# A nanobody against the basic face of a DUF3489 protein

The surface covered by this nanobody belongs to a DUF3489 domain-containing protein from Alphaproteobacteria. It spans helical segments, a pair of strands and the loop joining those strands, and it presents positively charged arginine and lysine side chains beside polar amides and a little nonpolar surface. All structures and binding effects described here were inferred by computation, and none was observed experimentally.

Target sequence: MEPTMTKKATAGPGKKKHKTATASAGGPETKLSQLESLLRRKEGATIAQIAAALDWQPHSVRGAMSGSLKKKQGLTISNQMTEDGRRVYRIA

Starting nanobody: EVQLVESGGGVVQPGRSLRLSCAASGFTFSDYDMHWVRQAPGKGLEWIGNIESDGSTSYNPSLKSLVTISRDDSTNTLYLQMNSLRAEDTAIYYCARDNEETEGIENAYWGKGTLVTVSS

Structure prediction before any mutation:
């Protein structure tokens, strides 16, 4: 006789509710804090650099900058054009 | 069928102000960041600044306080206000639509330009 334990891994936040997964402690801070840190560097960051660092699509980076940083936090994000025509973003 | 048509250029005296317009068609203007760029005779392209779809502006530090960029999404029009014009501001002025994929002006869609001549 074998004790049949159908213990499945219930770990994994594979199906998180959209807003409860963002615990107020540090969780959104992982990606949004990285985004903010990149934008606070003296040299700033391009969308491509941020996308690579966060493992996000470029449109997700733009959405977080516009929605989370500009609208929710009220940050001013400026940009400059490099000599080779790229946009580099910085928190003012 | 993206079209950008600049207007408002001409001959002006030093110290005067001038407002350029860029009429946009063939795309949803309100969705795109827009740039102003100029090219003086015999020189390379100089980025003036941009205005994002949400109205946020950024400017070339060398031109700070001399220019103001605005947009009117209801008329699909981009504006460049230039003040205290000098002879060195003589250039062809272009508007450009930012490329969402590559960002910046290298692969942007450009207008034909409008000539501004500042001459005493």
């Amino acid at each position: 006789m074998e004790p049949t334990m159908t213990k499945k891994a219930t770990a994994g936040p594979g199906k998180k509710k959209h807003k409860t997964a963002t615990a107020s402690a540090g969780g959104p801070e992982t990606k949004l804090s990285q985004l903010e840190s990149l934008l606070r560097r003296k040299e700033g960051a391009t969308i491509a650099q941020i996308a690579a660092a966060l493992d996000w699509q470029p449109h997700s980076v733009r959405g977080a900058m516009s929605g989370s940083l500009k609208k929710k936090q009220g940050l001013t994000i400026s940009n400059q054009m490099t000599e080779d025509g790229r946009r580099v973003y910085r928190i003012a | 069928e993206v079209q950008l048509v600049e207007s408002g250029g001409g001959v002006v005296q030093p110290g005067r102000s001038l407002r350029l317009s860029c009429a946009a068609s063939g795309f949803t203007f309100s969705d795109y960041d827009m740039h102003w760029v100029r090219q003086a005779p015999g020189k390379g392209l100089e980025w003036i600044g941009n205005i994002e779809s949400d109205g946020s502006t950024s400017y070339n530090p060398s031109l700070k306080s001399l220019v103001t960029i605005s947009r009117d999404d209801s008329t699909n029009t981009l504006y460049l206000q230039m003040n205290s014009l000098r002879a060195e501001d003589t250039a062809i002025y272009y508007c450009a639509r930012d490329n969402e994929e590559t960002e910046g002006i290298e692969n942007a869609y450009w207008g034909k330009g409008t000539l501004v001549t500042v001459s005493s």

Numbering is sequential along each chain and follows no antibody scheme. Residues belong to the binder unless assigned to the target. Each mutant was made from, and compared with, the baseline, meaning the best design up to that point.

## CDR3, CDR1 and the target's arginines

The first mutant combined p.Asp98Glu and p.Glu103Gly in CDR3, the third antigen-binding loop, and predicted affinity increased greatly. Asp98 had formed a salt bridge with target Arg87. Glu98, longer by a methylene group, kept that bridge, lay against the same arginine and also reached target Arg62. Glu103 had touched target Ile47, paired with target Arg62 and hydrogen-bonded to target Tyr89, whereas Gly103 only grazed that arginine.

Elsewhere, Asp33 gained a salt bridge with target Arg62, and Glu106 a main-chain hydrogen bond with target Gly85. Asp33 and His35 stopped packing against target Arg87, and Ser58 lost its bond to the backbone of target Asn79. The new arrangement of acids probably suited the arginines better, although neither replacement was tested alone. Both were carried forward.

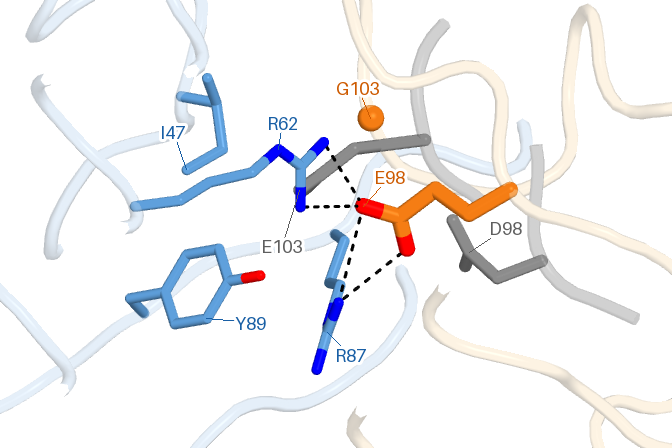
The replacements p.Asp98Glu and p.Glu103Gly are shown with old side chains in gray, new ones in orange, and target Ile47, Arg62, Arg87 and Tyr89 in blue. Each close-up shows one of several predicted models, with close polar atoms joined by dashes; only those that persist from model to model count as bonds in the text.

Pairing p.Asn99Glu with p.Gly103Gln in CDR3 gave a far poorer predicted binder. Both original residues had only brushed target Arg62, and the mutant could not be placed reliably on the target. Extra negative charge near an arginine was therefore no guarantee of improvement, though either replacement could have caused the loss.

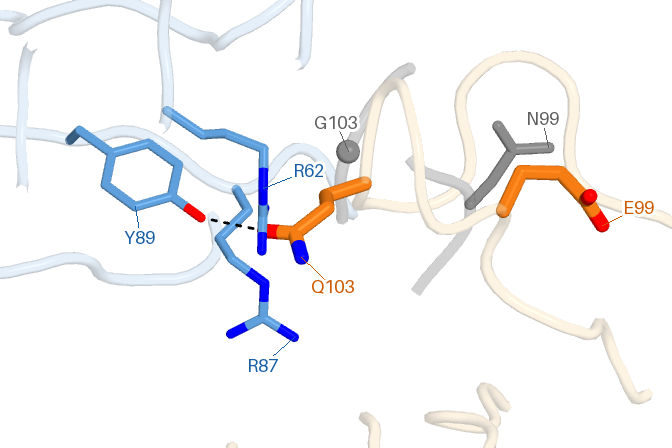
The replacements p.Asn99Glu and p.Gly103Gln appear beside target Arg62, Arg87 and Tyr89.

With p.Asp33Gln in CDR1, predicted affinity decreased sharply. Asp33 had formed salt bridges with target Arg62 and Arg87, and no dependable binding mode emerged without it. Glutamine can form hydrogen bonds but is longer and uncharged, which suggests that this site needed a compact acid.

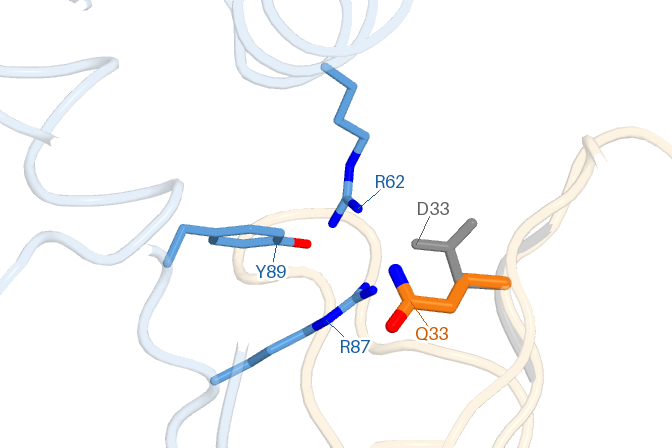
The p.Asp33Gln mutant is laid onto the baseline pose, with target Arg62, Arg87 and Tyr89.

The CDR3 replacement p.Glu106Trp made a poorer predicted binder. The main-chain hydrogen bond with target Gly85 survived, and the indole added packing against target Asp84. These contacts did not explain the decrease, although giving up an acid near a basic target may have contributed.

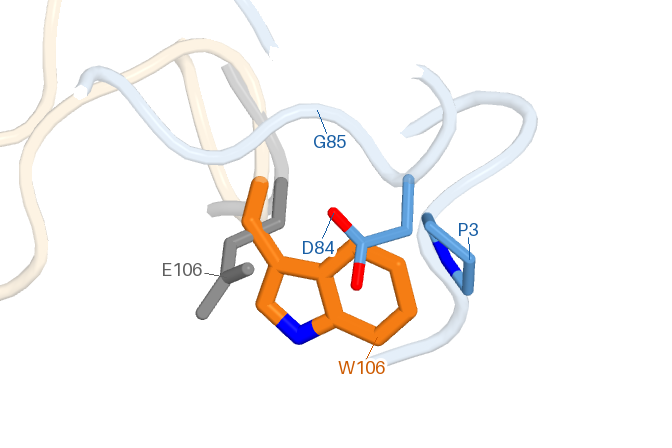
The replacement p.Glu106Trp is shown near target Pro3, Asp84 and Gly85, with the old binder laid onto the new pose.

## CDR2 and the target's strand

Predicted affinity decreased with p.Ser56Trp in CDR2. The serine had hydrogen-bonded to target Lys70, while the tryptophan rested against target Thr76 instead. A small polar partner for the lysine was apparently worth more than the contact made by a large aromatic ring.

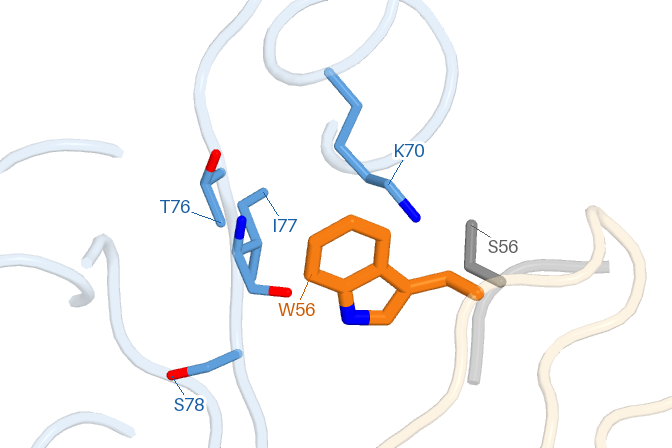
The replacement p.Ser56Trp appears with target Lys70, Thr76, Ile77 and Ser78.

In the same loop, p.Ser53Asp produced a much poorer predicted binder. Ser53 had made no persistent contact with the target, and the mutant had no trustworthy placement, so contacts offered no explanation. One possibility is that another carboxylate between Glu52 and Asp54 disturbed the loop that presented both to target Lys70.

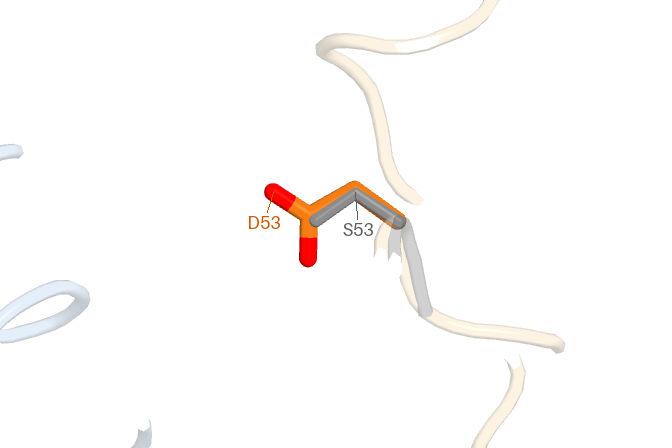
The p.Ser53Asp mutant is laid onto the baseline pose, with no target residue near enough to draw.

The combination of p.Ser58Thr in CDR2 and p.Glu98Lys in CDR3 decreased predicted affinity. The nanobody adopted a different pose, in which Thr58 lacked the serine's hydrogen bond to target Asn79. Lys98 merely skimmed target Met81 and Gly85, and the glutamate's salt bridges with target Arg62 and Arg87 were gone. Repulsion between lysine and the arginines was a plausible cause, but it could not be separated from the effect of the branched threonine.

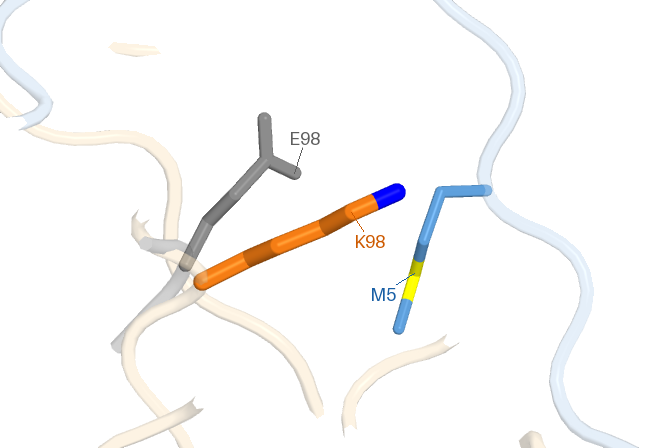
The replacement p.Glu98Lys is shown near target Met5, with the old binder laid onto the new pose.

## The tip and return of CDR3

The single replacement p.Gly103Ala led to a large decrease in predicted affinity. Gly103 had made only glancing contact with target Arg62, yet adding a methyl group left the complex without a well-defined arrangement. Glycine fits tight spaces and allows backbone angles that other residues disfavor, and either property could have mattered. Since the starting design had accommodated glutamate here, the preference probably depended on how the loop sat in this baseline.

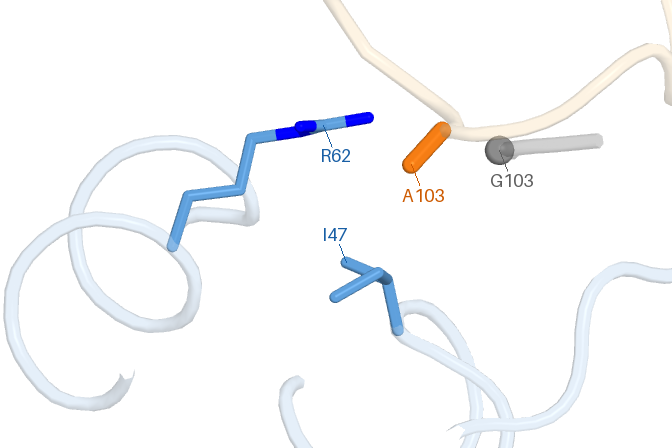
The replacement p.Gly103Ala appears beside target Ile47 and Arg62.

A mutant carrying p.Gly103Arg and p.Glu106Ser was a far poorer predicted binder. In the baseline, Gly103 had lain at the edge of target Arg62 and Glu106 had bonded through its backbone to target Gly85. The mutant's contacts could not be assigned with confidence. It lost the glycine and became more positive opposite a basic surface, and either change might have been costly.

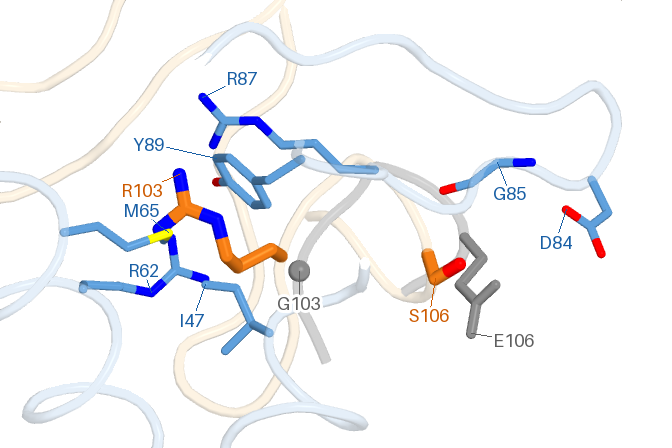
The mutant with p.Gly103Arg and p.Glu106Ser is laid onto the baseline pose, near target residues including Arg62, Asp84, Gly85 and Arg87.

Toward the end of CDR3, p.Asn107Gly increased predicted affinity. Neither asparagine nor glycine held a lasting contact with the target, but the pose shifted. Asp33 now packed against target Arg87, while target Asn79 gained a hydrogen bond from Glu52 and packing from Ser58. The benefit thus seemed indirect, perhaps because a more pliable CDR3 let the other loops settle closer. This replacement joined Glu98 and Gly103 in the new baseline.

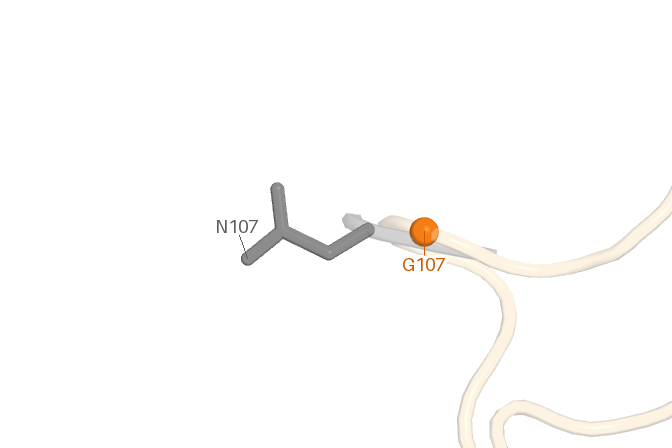
The replacement p.Asn107Gly is shown with no target residue near enough to draw.

## The polar side chains of CDR2

Introducing p.Ser58Asn gave a much poorer predicted binder. Like the serine, Asn58 hydrogen-bonded to target Asn79 and packed against it, so the contacts did not account for the loss. The same kinds of contact can conceal differences in geometry, and the larger amide may have fitted less comfortably than a hydroxyl.

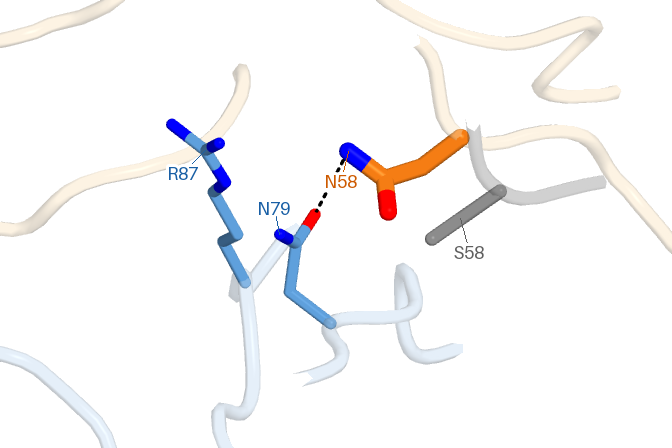
The replacement p.Ser58Asn appears with target Asn79 and Arg87.

When p.Glu52Asp in CDR2 accompanied p.Gly103Glu in CDR3, predicted affinity decreased steeply. Glu52 had bridged target Lys70 and Arg87 and hydrogen-bonded to target Asn79, and in this baseline the backbone of Gly103 bonded to target Arg87. No convincing complex was obtained for the mutant. Aspartate preserves charge but shortens reach, which might have broken the network. However, losing Gly103 had already been damaging by itself, so the shorter acid could not be singled out.

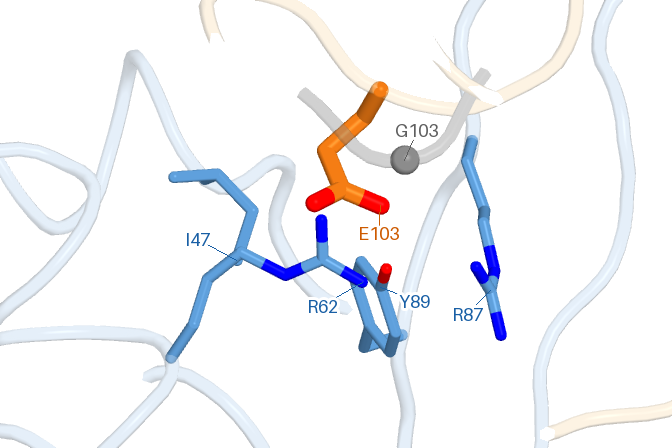
The replacement p.Gly103Glu is shown with the mutant laid onto the baseline pose, beside target Ile47, Arg62, Arg87 and Tyr89.

## The CDR3 turn and the edge of CDR2

The CDR3 mutant p.Gly104Gln was a far poorer predicted binder. Gly104 had sat in light contact with target Met81, Gly85 and Arg87, and with glutamine the binding mode became uncertain. As at the neighboring glycine, a side chain probably crowded the interface or altered the turn.

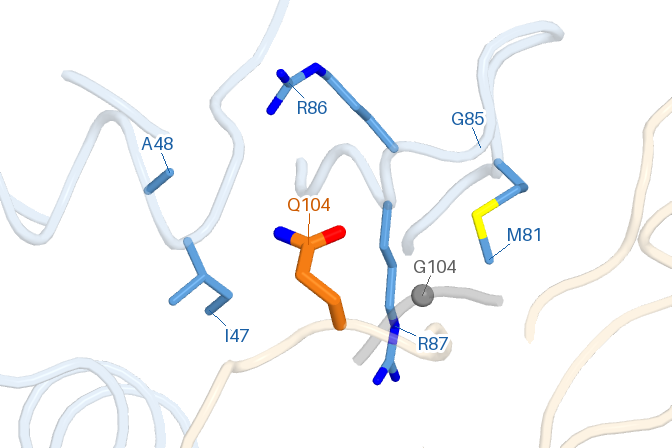
The replacement p.Gly104Gln appears among target residues including Ile47, Met81, Gly85 and Arg87.

Together, p.Tyr59Thr in CDR2 and p.Thr102Ile in CDR3 greatly decreased predicted affinity. Position 59 lost its backbone hydrogen bond to target Gln80. Thr102 had lightly touched target Ile47, Arg87 and Tyr89, whereas Ile102 leaned on target Pro58 in a shifted pose. Framework Trp47 gained packing against target Glu83, Asp84 and Gly85, but Asp33 lost its salt bridges with target Arg62 and Arg87 and its packing against the latter. Whichever replacement drove the shift, the added packing apparently did not repay the lost charge pairing.

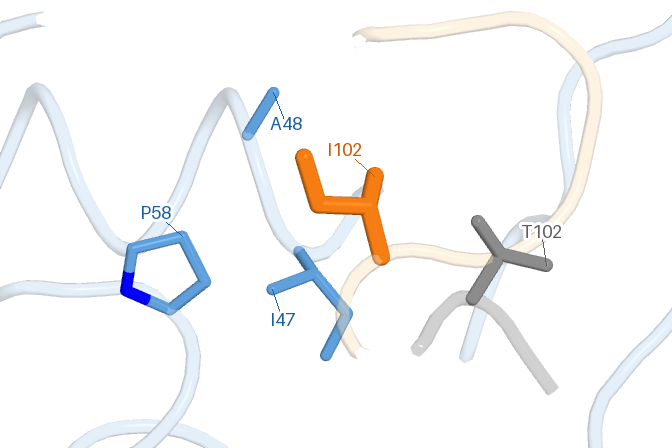
The replacement p.Thr102Ile appears with target Ile47, Ala48 and Pro58.

Combining p.Tyr59Asn with p.Gly103Gln yielded a much poorer predicted binder. The backbones of Tyr59 and Gly103 had bonded to target Gln80 and Arg87, respectively, and the mutant could not be positioned with any certainty. Backbone bonds can depend on side chains that shape the local fold. The result fitted a preference for Gly103, but left the contribution of position 59 unresolved.

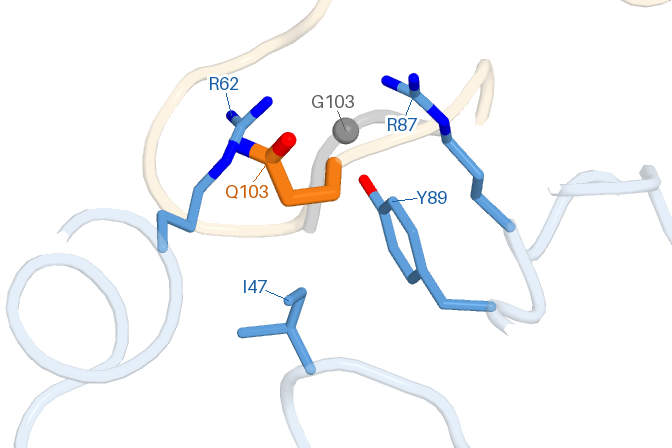
The replacement p.Gly103Gln is shown with the mutant laid onto the baseline pose, near target Ile47, Arg62, Arg87 and Tyr89.

With p.Thr102His in CDR3, predicted affinity decreased by a wide margin. The threonine's faint contacts with target Ile47, Arg87 and Tyr89 gave way to faint contacts with target Ile47 and Ala48. The pose moved, and target Arg87 lost both its packing with Asp33 and its hydrogen bond to the Gly103 backbone. The bulkier ring may have displaced the loop, harming contacts made by other residues.

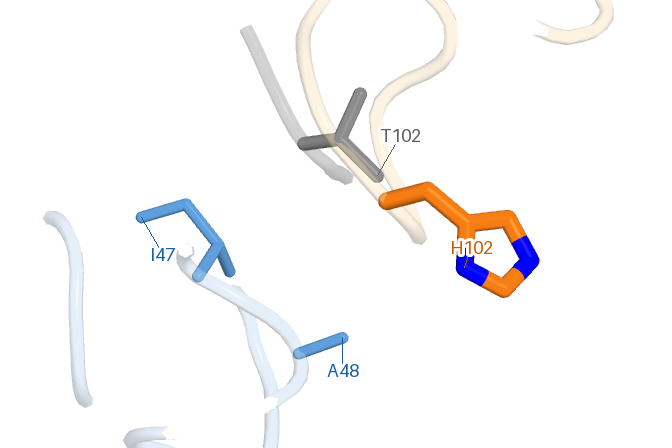
The replacement p.Thr102His appears beside target Ile47 and Ala48.

## The interface as a whole

The best design of the series carried p.Asp98Glu, p.Glu103Gly and p.Asn107Gly. It was a far better predicted binder than the starting nanobody, and its interface was modelled with confidence.

Its sequence: EVQLVESGGGVVQPGRSLRLSCAASGFTFSDYDMHWVRQAPGKGLEWIGNIESDGSTSYNPSLKSLVTISRDDSTNTLYLQMNSLRAEDTAIYYCARENEETGGIEGAYWGKGTLVTVSS

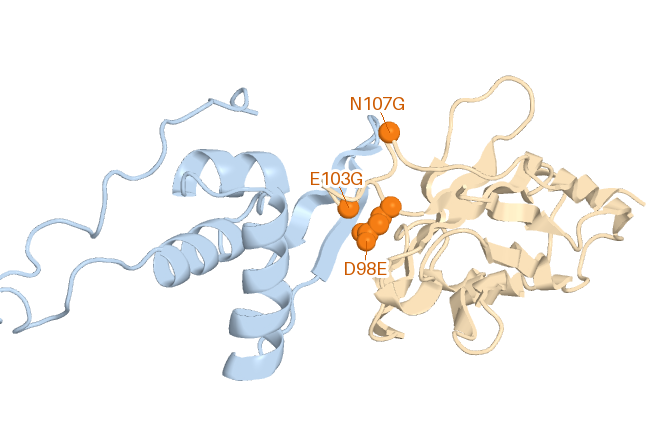
The whole final complex is shown with the target in pale blue, the binder in pale orange, and the side chains that differ from the start as orange spheres.

The predictions favored a binder that met the target's positive charges with precisely placed acids. Asp33 and Glu98 each engaged target Arg62 and Arg87, Glu52 spanned target Lys70 and Arg87, and Asp54 also paired with that lysine. Along the target's strand, Asn50 and the small hydroxyl of Ser58 bonded to target Asn79, while the rings of Trp47 and Pro61 and the aliphatic Ile105 covered the region of target Gln80 and Met81. Backbone hydrogen bonds came from Tyr59, Glu100, Gly103, Ile105 and Glu106. Several of these positions were never varied, so their importance rested on modelled contacts alone.

Within CDR3, the predictions favored glycine at positions 103, 104 and 107 and the modest size of threonine at 102. They disfavored neutralizing Asp33, adding an acid at 53, enlarging Ser58 and placing tryptophan at 56 or 106. A positive charge at 98 was also suspect, though tested only in combination. Overall, predicted binding was best when the acids could reach their partners and the surrounding loop residues stayed small.